# Minibinder design against a Flavobacteriales dihydrofolate reductase

A tryptophan in a surface loop marked one edge of the site on this target, dihydrofolate reductase from Flavobacteriales. The binder was a helical minibinder of 79 residues. All structures and binding outcomes described here came from computational prediction, and none was measured.

Target sequence: MSLVSIIVAAGKNLEIGKDNDLMWSLPRDMRFFKETTSGHPVIMGRKNWDSIPDRWRPLPNRRNIILSRSPSTLEDGVYVTNDLNVALELAWEEEDEEIFVIGGGQVYNLALETKVVNRMYITHIEAEFPGAHAFFPKWNEAEWKKTLLFSNDIDEKHKFSFDVYQYDRIT

Starting binder sequence: NEEEKLRKRLINVIAHVVKVFKEVAKKYKKHPKLSKKFVKKAEKILKEAEKGNLTVKELRKLFRKLIKIIRKFYKKAKQ

In silico complex, binder last:
Amino acid sequence: MSLVSIIVAAGKNLEIGKDNDLMWSLPRDMRFFKETTSGHPVIMGRKNWDSIPDRWRPLPNRRNIILSRSPSTLEDGVYVTNDLNVALELAWEEEDEEIFVIGGGQVYNLALETKVVNRMYITHIEAEFPGAHAFFPKWNEAEWKKTLLFSNDIDEKHKFSFDVYQYDRIT
Amino acid sequence: NEEEKLRKRLINVIAHVVKVFKEVAKKYKKHPKLSKKFVKKAEKILKEAEKGNLTVKELRKLFRKLIKIIRKFYKKAKQ
Repeated sequence: MSLVSIIVAAGKNLEIGKDNDLMWSLPRDMRFFKETTSGHPVIMGRKNWDSIPDRWRPLPNRRNIILSRSPSTLEDGVYVTNDLNVALELAWEEEDEEIFVIGGGQVYNLALETKVVNRMYITHIEAEFPGAHAFFPKWNEAEWKKTLLFSNDIDEKHKFSFDVYQYDRIT
Repeated sequence: NEEEKLRKRLINVIAHVVKVFKEVAKKYKKHPKLSKKFVKKAEKILKEAEKGNLTVKELRKLFRKLIKIIRKFYKKAKQ
């Protein structure tokens, strides 16, 4: 059975961004995102889909599934549904070990509420972002085993330090 | 058990997809005979899934068949 994982980067107040603007530029975290999700199906909300530049979408080498309240469409390479369980079955492949939920805030909340997510990759950015309109939902830390994957200090390419943790659901 | 939970979920997934497709196809007034034809095909898939004698693997094959039916509908409806 495929593992369903969240991947997200968030500020100190769980800020995840705004529709058309990136609130940070973190190339090392972008590399982590790319490497971790590469070759795996991704599930995202309509607003997240719309924020990806046309030339970079659909994200290559995997099914892109969009959760939207709009009527379903099944265009080549892109699937649209209004139901998470349908999205999971559209994403499912016999030999694929992991399915990624990649945002935004409403999709993260739905995924956590339905208890289908057993892993989270969370980039904890050491900063506050007062202009944010989207947030990652709070979770109960007692339900998750927390493992540090790596840290990145402030440097020439990174205005903010961050820690990347893997959270695994406990029984 | 886990397999029975998954079987029930797959049947519900198929039912949901058929329900949504029927609503969408109803809005394609330019092609009423096409919509009726493809809705009947989707309903046949749901009826087969609801018989309750299919494995998870067989239900997933039905789901993939349903997706192909719906994609073919959209391809023809755009013509």

Next to that tryptophan, W92, a target helix presented N85, V86, E89 and L90. The site continued across a strand carrying Y79 to T81 and a loop running from P71 to G77. The binder faced this surface with its first and third helices.

## 1. L10F and V13F

The L10F and V13F variant was predicted to bind far less tightly than the starting design, which remained the running best. In the binder's first helix, L10 had rested against target E89, and V13 against target N85, V86 and E89. With both phenylalanines present, the model could not place the binder reliably. The rings may have been too bulky to fit against the target helix, though neither replacement could be blamed individually.

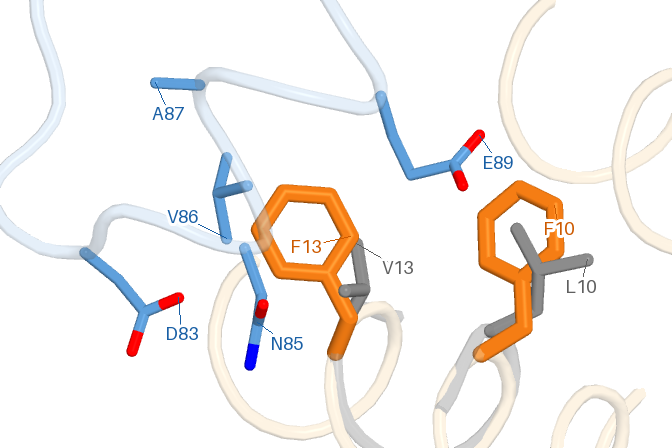
L10F and V13F are laid onto the earlier design's pose near target N85, V86 and E89, with old side chains in gray, new ones in orange and target residues in blue. These views use one predicted model apiece and draw its polar contacts as dashes; the discussion ignores those that don't recur across predictions.

## 2. L10K

According to the structural model, L10K decreased binding, and it was not kept. A lysine might have paired with target E89, but the prediction gave no dependable binding arrangement. The original leucine probably served as a nonpolar surface against the glutamate's carbon chain, a role less suited to a flexible, charged residue.

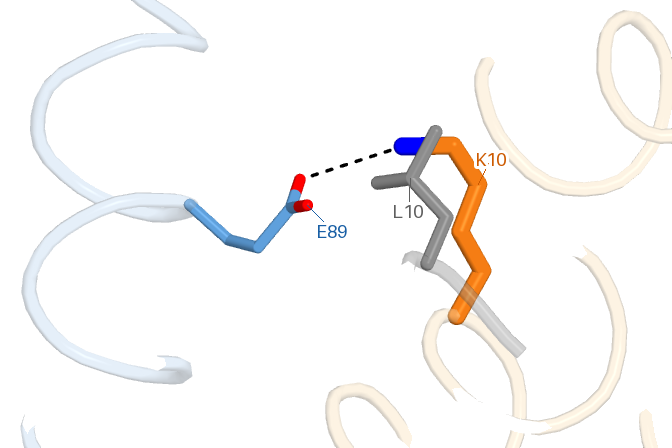
Binder replacement L10K is shown beside target E89.

## 3. H16I and V20E

Together, H16I and V20E stabilized the predicted complex, and this design became the running best. Both positions lay in the binder's first helix. I16 gave up the histidine's hydrogen bond to target N82 but stayed in contact with D83 and V86. V20 had only grazed target S72 and N82, whereas E20 hydrogen-bonded to T81. Binder R71 also settled against target Y79.

Isoleucine plausibly suited the nonpolar V86, while glutamate could reach a polar partner. Their separate contributions were not resolved.

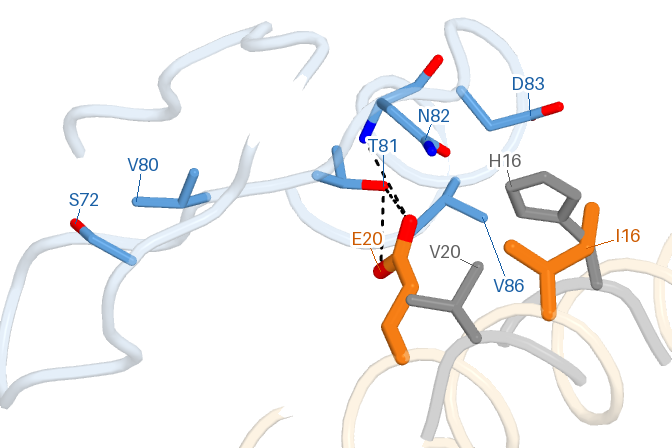
H16I and V20E are shown with target T81, N82, D83 and V86.

## 4. Y74H

Y74H was strongly favorable for predicted binding and was carried into the running best. Near the end of the binder's third helix, the tyrosine had touched target T73 and L74 and hydrogen-bonded to the L74 backbone. Histidine stayed against L74 and hydrogen-bonded to T73 instead.

Elsewhere, binder R71 gained a hydrogen bond to the backbone of target G77, and binder R60 gained contact with target E89, while binder R9 lost its salt bridge to E89. The smaller ring may have let the helix sit more snugly against the loop.

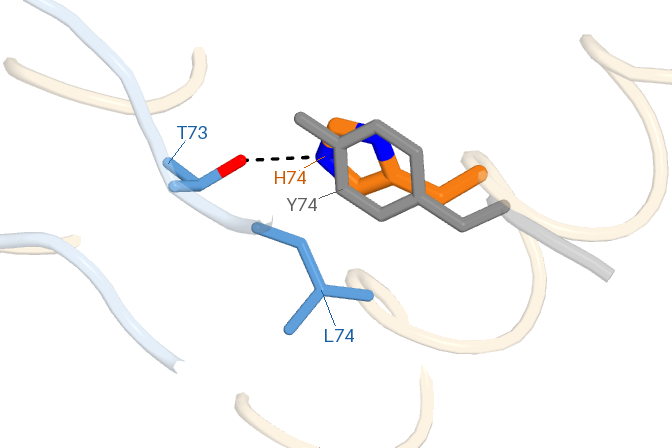
Binder replacement Y74H is shown beside target T73 and L74.

## 5. I67N

The I67N variant was expected to bind much less tightly than the running best and was dropped. In the binder's third helix, I67 had nestled against target Y79 and L90. Asparagine left that hydrophobic patch for a hydrogen bond to target E93, and binder R71 lost its hold on target L74 and G77. New contacts appeared, including a salt bridge from binder R9 to target E89, but they apparently could not make up for the lost nonpolar packing.

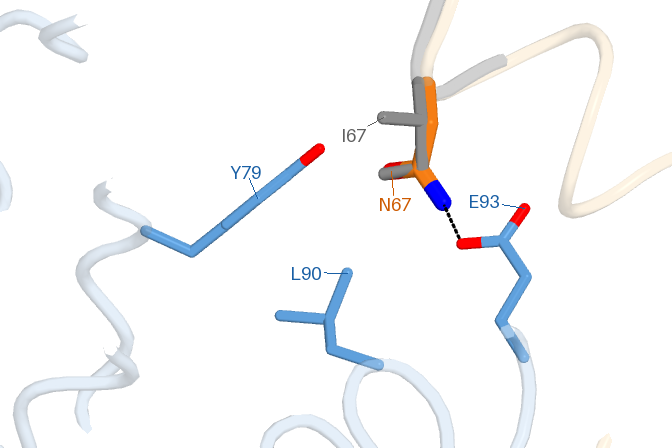
I67N is shown with target Y79, L90 and E93.

## 6. L10V

In the model, L10V weakened binding, so the running best kept its leucine. Valine hardly reached target E89, and binder R60 also lost some of its contact with that residue. Nonpolar character alone seemed insufficient at position 10, where leucine's extra length probably mattered.

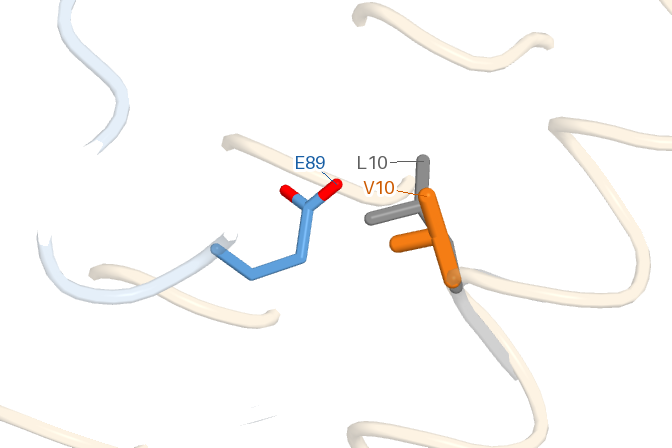
Binder replacement L10V is shown next to target E89.

## 7. H74N

H74N destabilized the modelled complex and was set aside. Asparagine still touched target L74 but did not reproduce the histidine's hydrogen bond to T73. The bond from binder R71 to the target G77 backbone also disappeared. Although an amide can form hydrogen bonds, it presumably lacked the reach or geometry that the imidazole ring offered here.

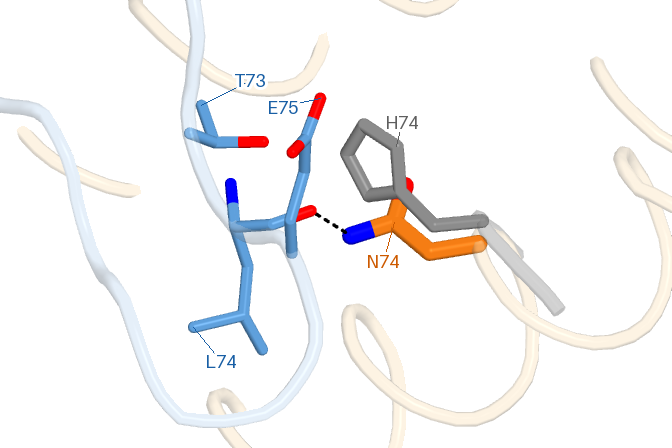
Binder replacement H74N is shown with target T73, L74 and E75.

## 8. V17E and H74R

The pairing of V17E and H74R was highly unfavorable for predicted binding, and neither was retained. Binder V17 had lain against target V86, but glutamate merely brushed V86 and T81. Binder R74 lost the hydrogen bond to target T73 and only skimmed L74 and V78. Binder R71 traded its contacts with target L74 and G77 for a hydrogen bond to Y79.

A charge beside the nonpolar V86 and an overlong side chain at the loop were both plausible causes.

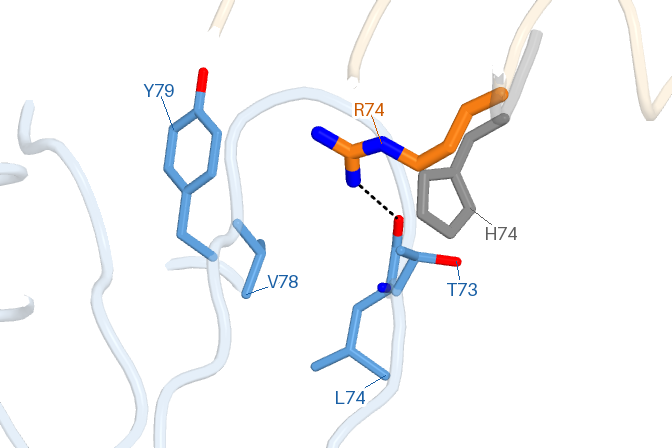
Binder replacement H74R is shown with target T73, L74, V78 and Y79.

## 9. F63L and R64N

With F63L and R64N, the binder was predicted to hold the target less tightly, and the running best stood. In the binder's third helix, F63 had spanned target E89 and L90, whereas leucine reached only L90. Binder R64 had made glancing contact with target W92 and E93, and asparagine made no lasting contact. Binder R60 lost some contact with E89, while binder R9 formed a salt bridge to it. Losing the broad aromatic face may have hurt, but R64N could also have contributed.

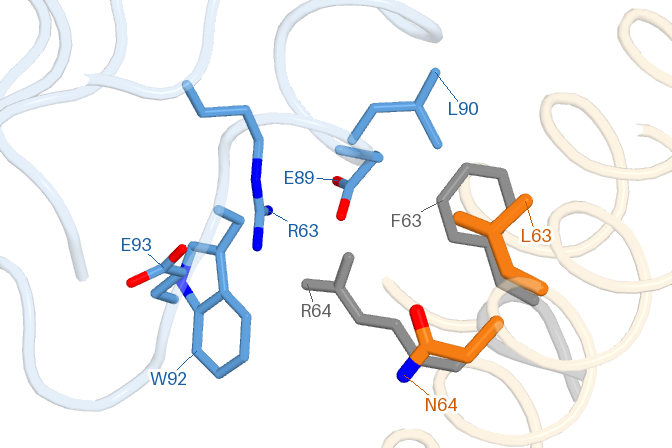
Binder replacements F63L and R64N are shown with target E89, L90, W92 and E93.

## 10. R60A

According to the prediction, R60A sharply decreased binding, and it was discarded. From the binder's third helix, R60 had formed a salt bridge with target E89 and lain against both E89 and W92. With alanine, no trustworthy placement of the binder emerged. The arginine likely anchored this end of the interface through both its charge and its long side chain.

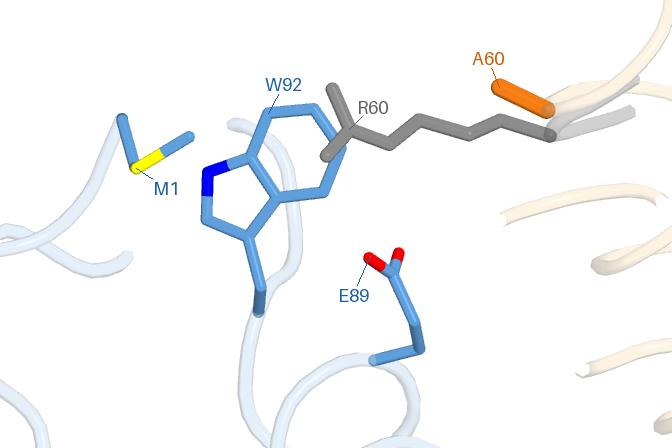
R60A is shown near target M1, E89 and W92.

## 11. E20Y and R71E

E20Y and R71E together greatly destabilized the computed complex and were not carried forward. Binder E20 had hydrogen-bonded to target T81 and the N82 backbone, while tyrosine touched and hydrogen-bonded only to N82. Binder E71 stayed against target L74 but bonded to Y79 in place of the G77 backbone. Binder I16, V24 and R60 also lost contacts.

Glutamate could not donate a hydrogen bond to a backbone carbonyl as arginine could, which may explain part of the loss. The effect of each replacement alone remained unknown.

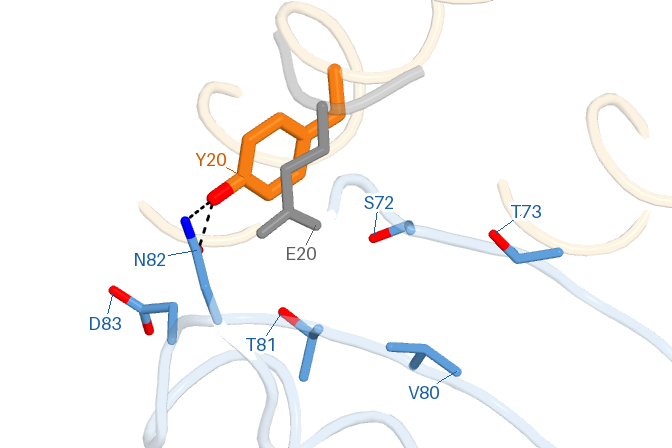
E20Y is shown with target S72, T81, N82 and D83.

## 12. R60F

R60F was very unfavorable for modelled binding, so arginine stayed in the running best. Phenylalanine lost the salt bridge to target E89, scarcely touched that residue and made no contact with W92. Binder R9 left target N85 and paired with E89, without rescuing the design. Together with the alanine result, this suggested that bulk could not substitute for arginine's charge and reach.

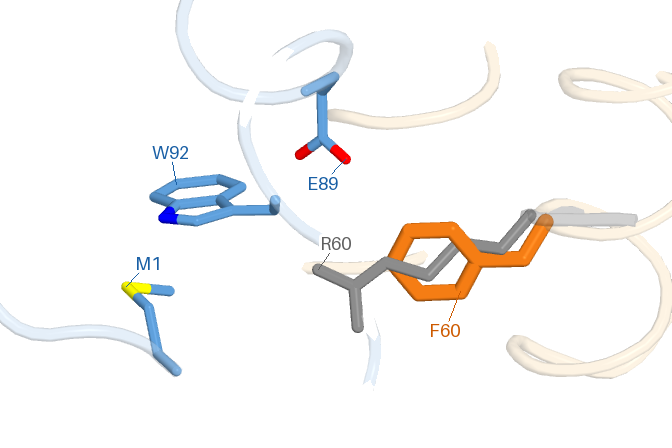
R60F is shown near target M1, E89 and W92.

## 13. R64H and I67F

The R64H and I67F variant was computed to bind far less tightly than the running best and was rejected. Binder H64 lost the arginine's faint contacts with target W92 and E93. Binder F67 touched target Y79 and L90, as isoleucine had. Binder E20 gained a hydrogen bond to target N82, while binder R71 lost its bond to the G77 backbone. The larger ring may have displaced the third helix, but these modest contact changes did not fully explain the drop.

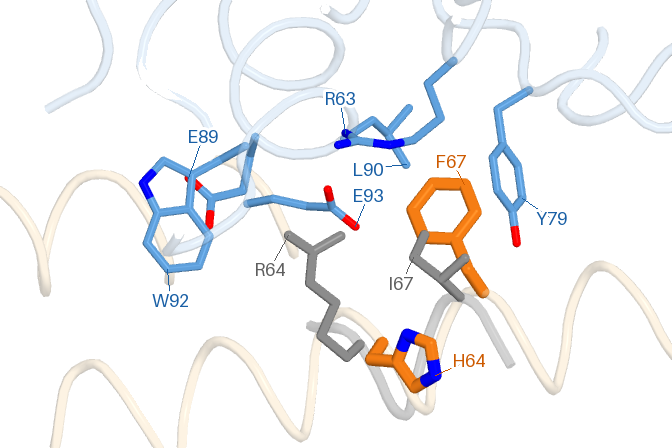
R64H and I67F are shown with target Y79, L90, W92 and E93.

## 14. S35A

In the structural model, S35A increased binding, and this design became the running best. Position 35 lay in the binder's second helix, where neither serine nor alanine made sustained contact with the target, so contacts did not explain the gain. Alanine's greater helix propensity may have steadied the fold.

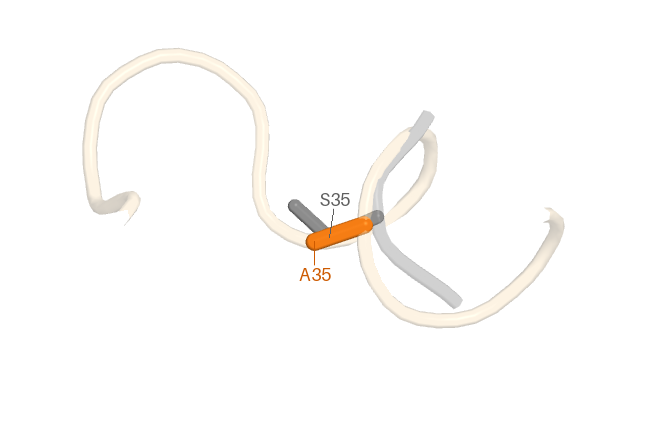
Binder replacement S35A is shown, with no target residue close enough to be drawn.

## 15. L10N and V17A

L10N and V17A destabilized the predicted complex, and neither was kept. Binder N10 made only marginal contact with target E89, as did binder A17 with target V86. Binder I70 also lost contact with target T73. Both replacements removed nonpolar surface from the first helix, which probably loosened its fit, although their effects could not be separated.

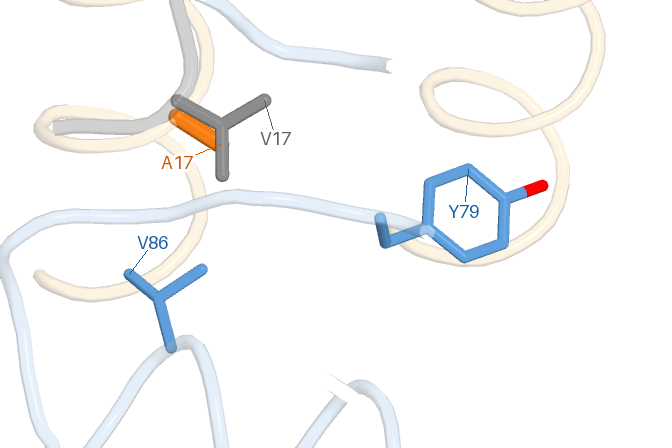
Binder replacement V17A is shown with target Y79 and V86.

## The best design and what the target favored

Design 14 was the best overall, carrying H16I, V20E, S35A and Y74H. It was predicted to bind far better than the starting design, and its interface was modelled with confidence.

Final binder sequence: NEEEKLRKRLINVIAIVVKEFKEVAKKYKKHPKLAKKFVKKAEKILKEAEKGNLTVKELRKLFRKLIKIIRKFHKKAKQ

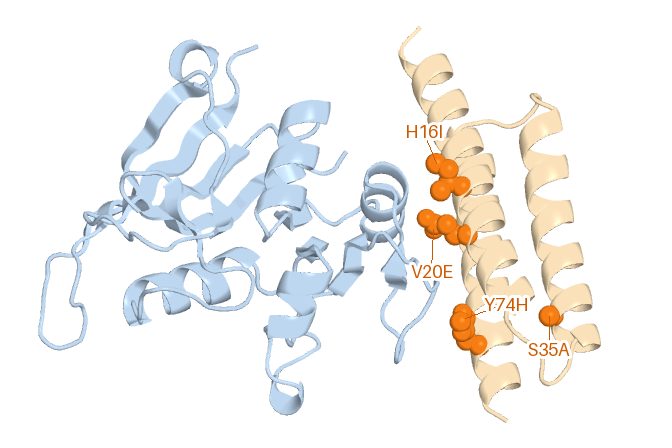
The whole final complex is shown with the target in pale blue, the binder in pale orange and the side chains that differ from the start as orange spheres.

The predictions favored a nonpolar center of well-matched side chains. In the binder's first helix, L10, V13, I16 and V17 covered the target surface from D83 to E89. In the third, F63 lay across target E89 and L90, and I67 met Y79 and L90. The case was clearest for L10 and I67, since the other positions were changed only in pairs.

Around that center, the predictions favored specific polar partners: binder R60 for target E89 and W92, and binder H74 for target T73 and L74. With less direct support, they also favored binder E20 for target T81 and N82, and binder R71 for the G77 backbone. Away from the interface, alanine was preferred to serine at binder position 35.

The changes to avoid, on these predictions, were removing the arginine at position 60, exchanging the histidine at 74, and putting polar, shorter or bulkier side chains in the nonpolar center. New hydrogen bonds and salt bridges did not compensate when that packing was lost.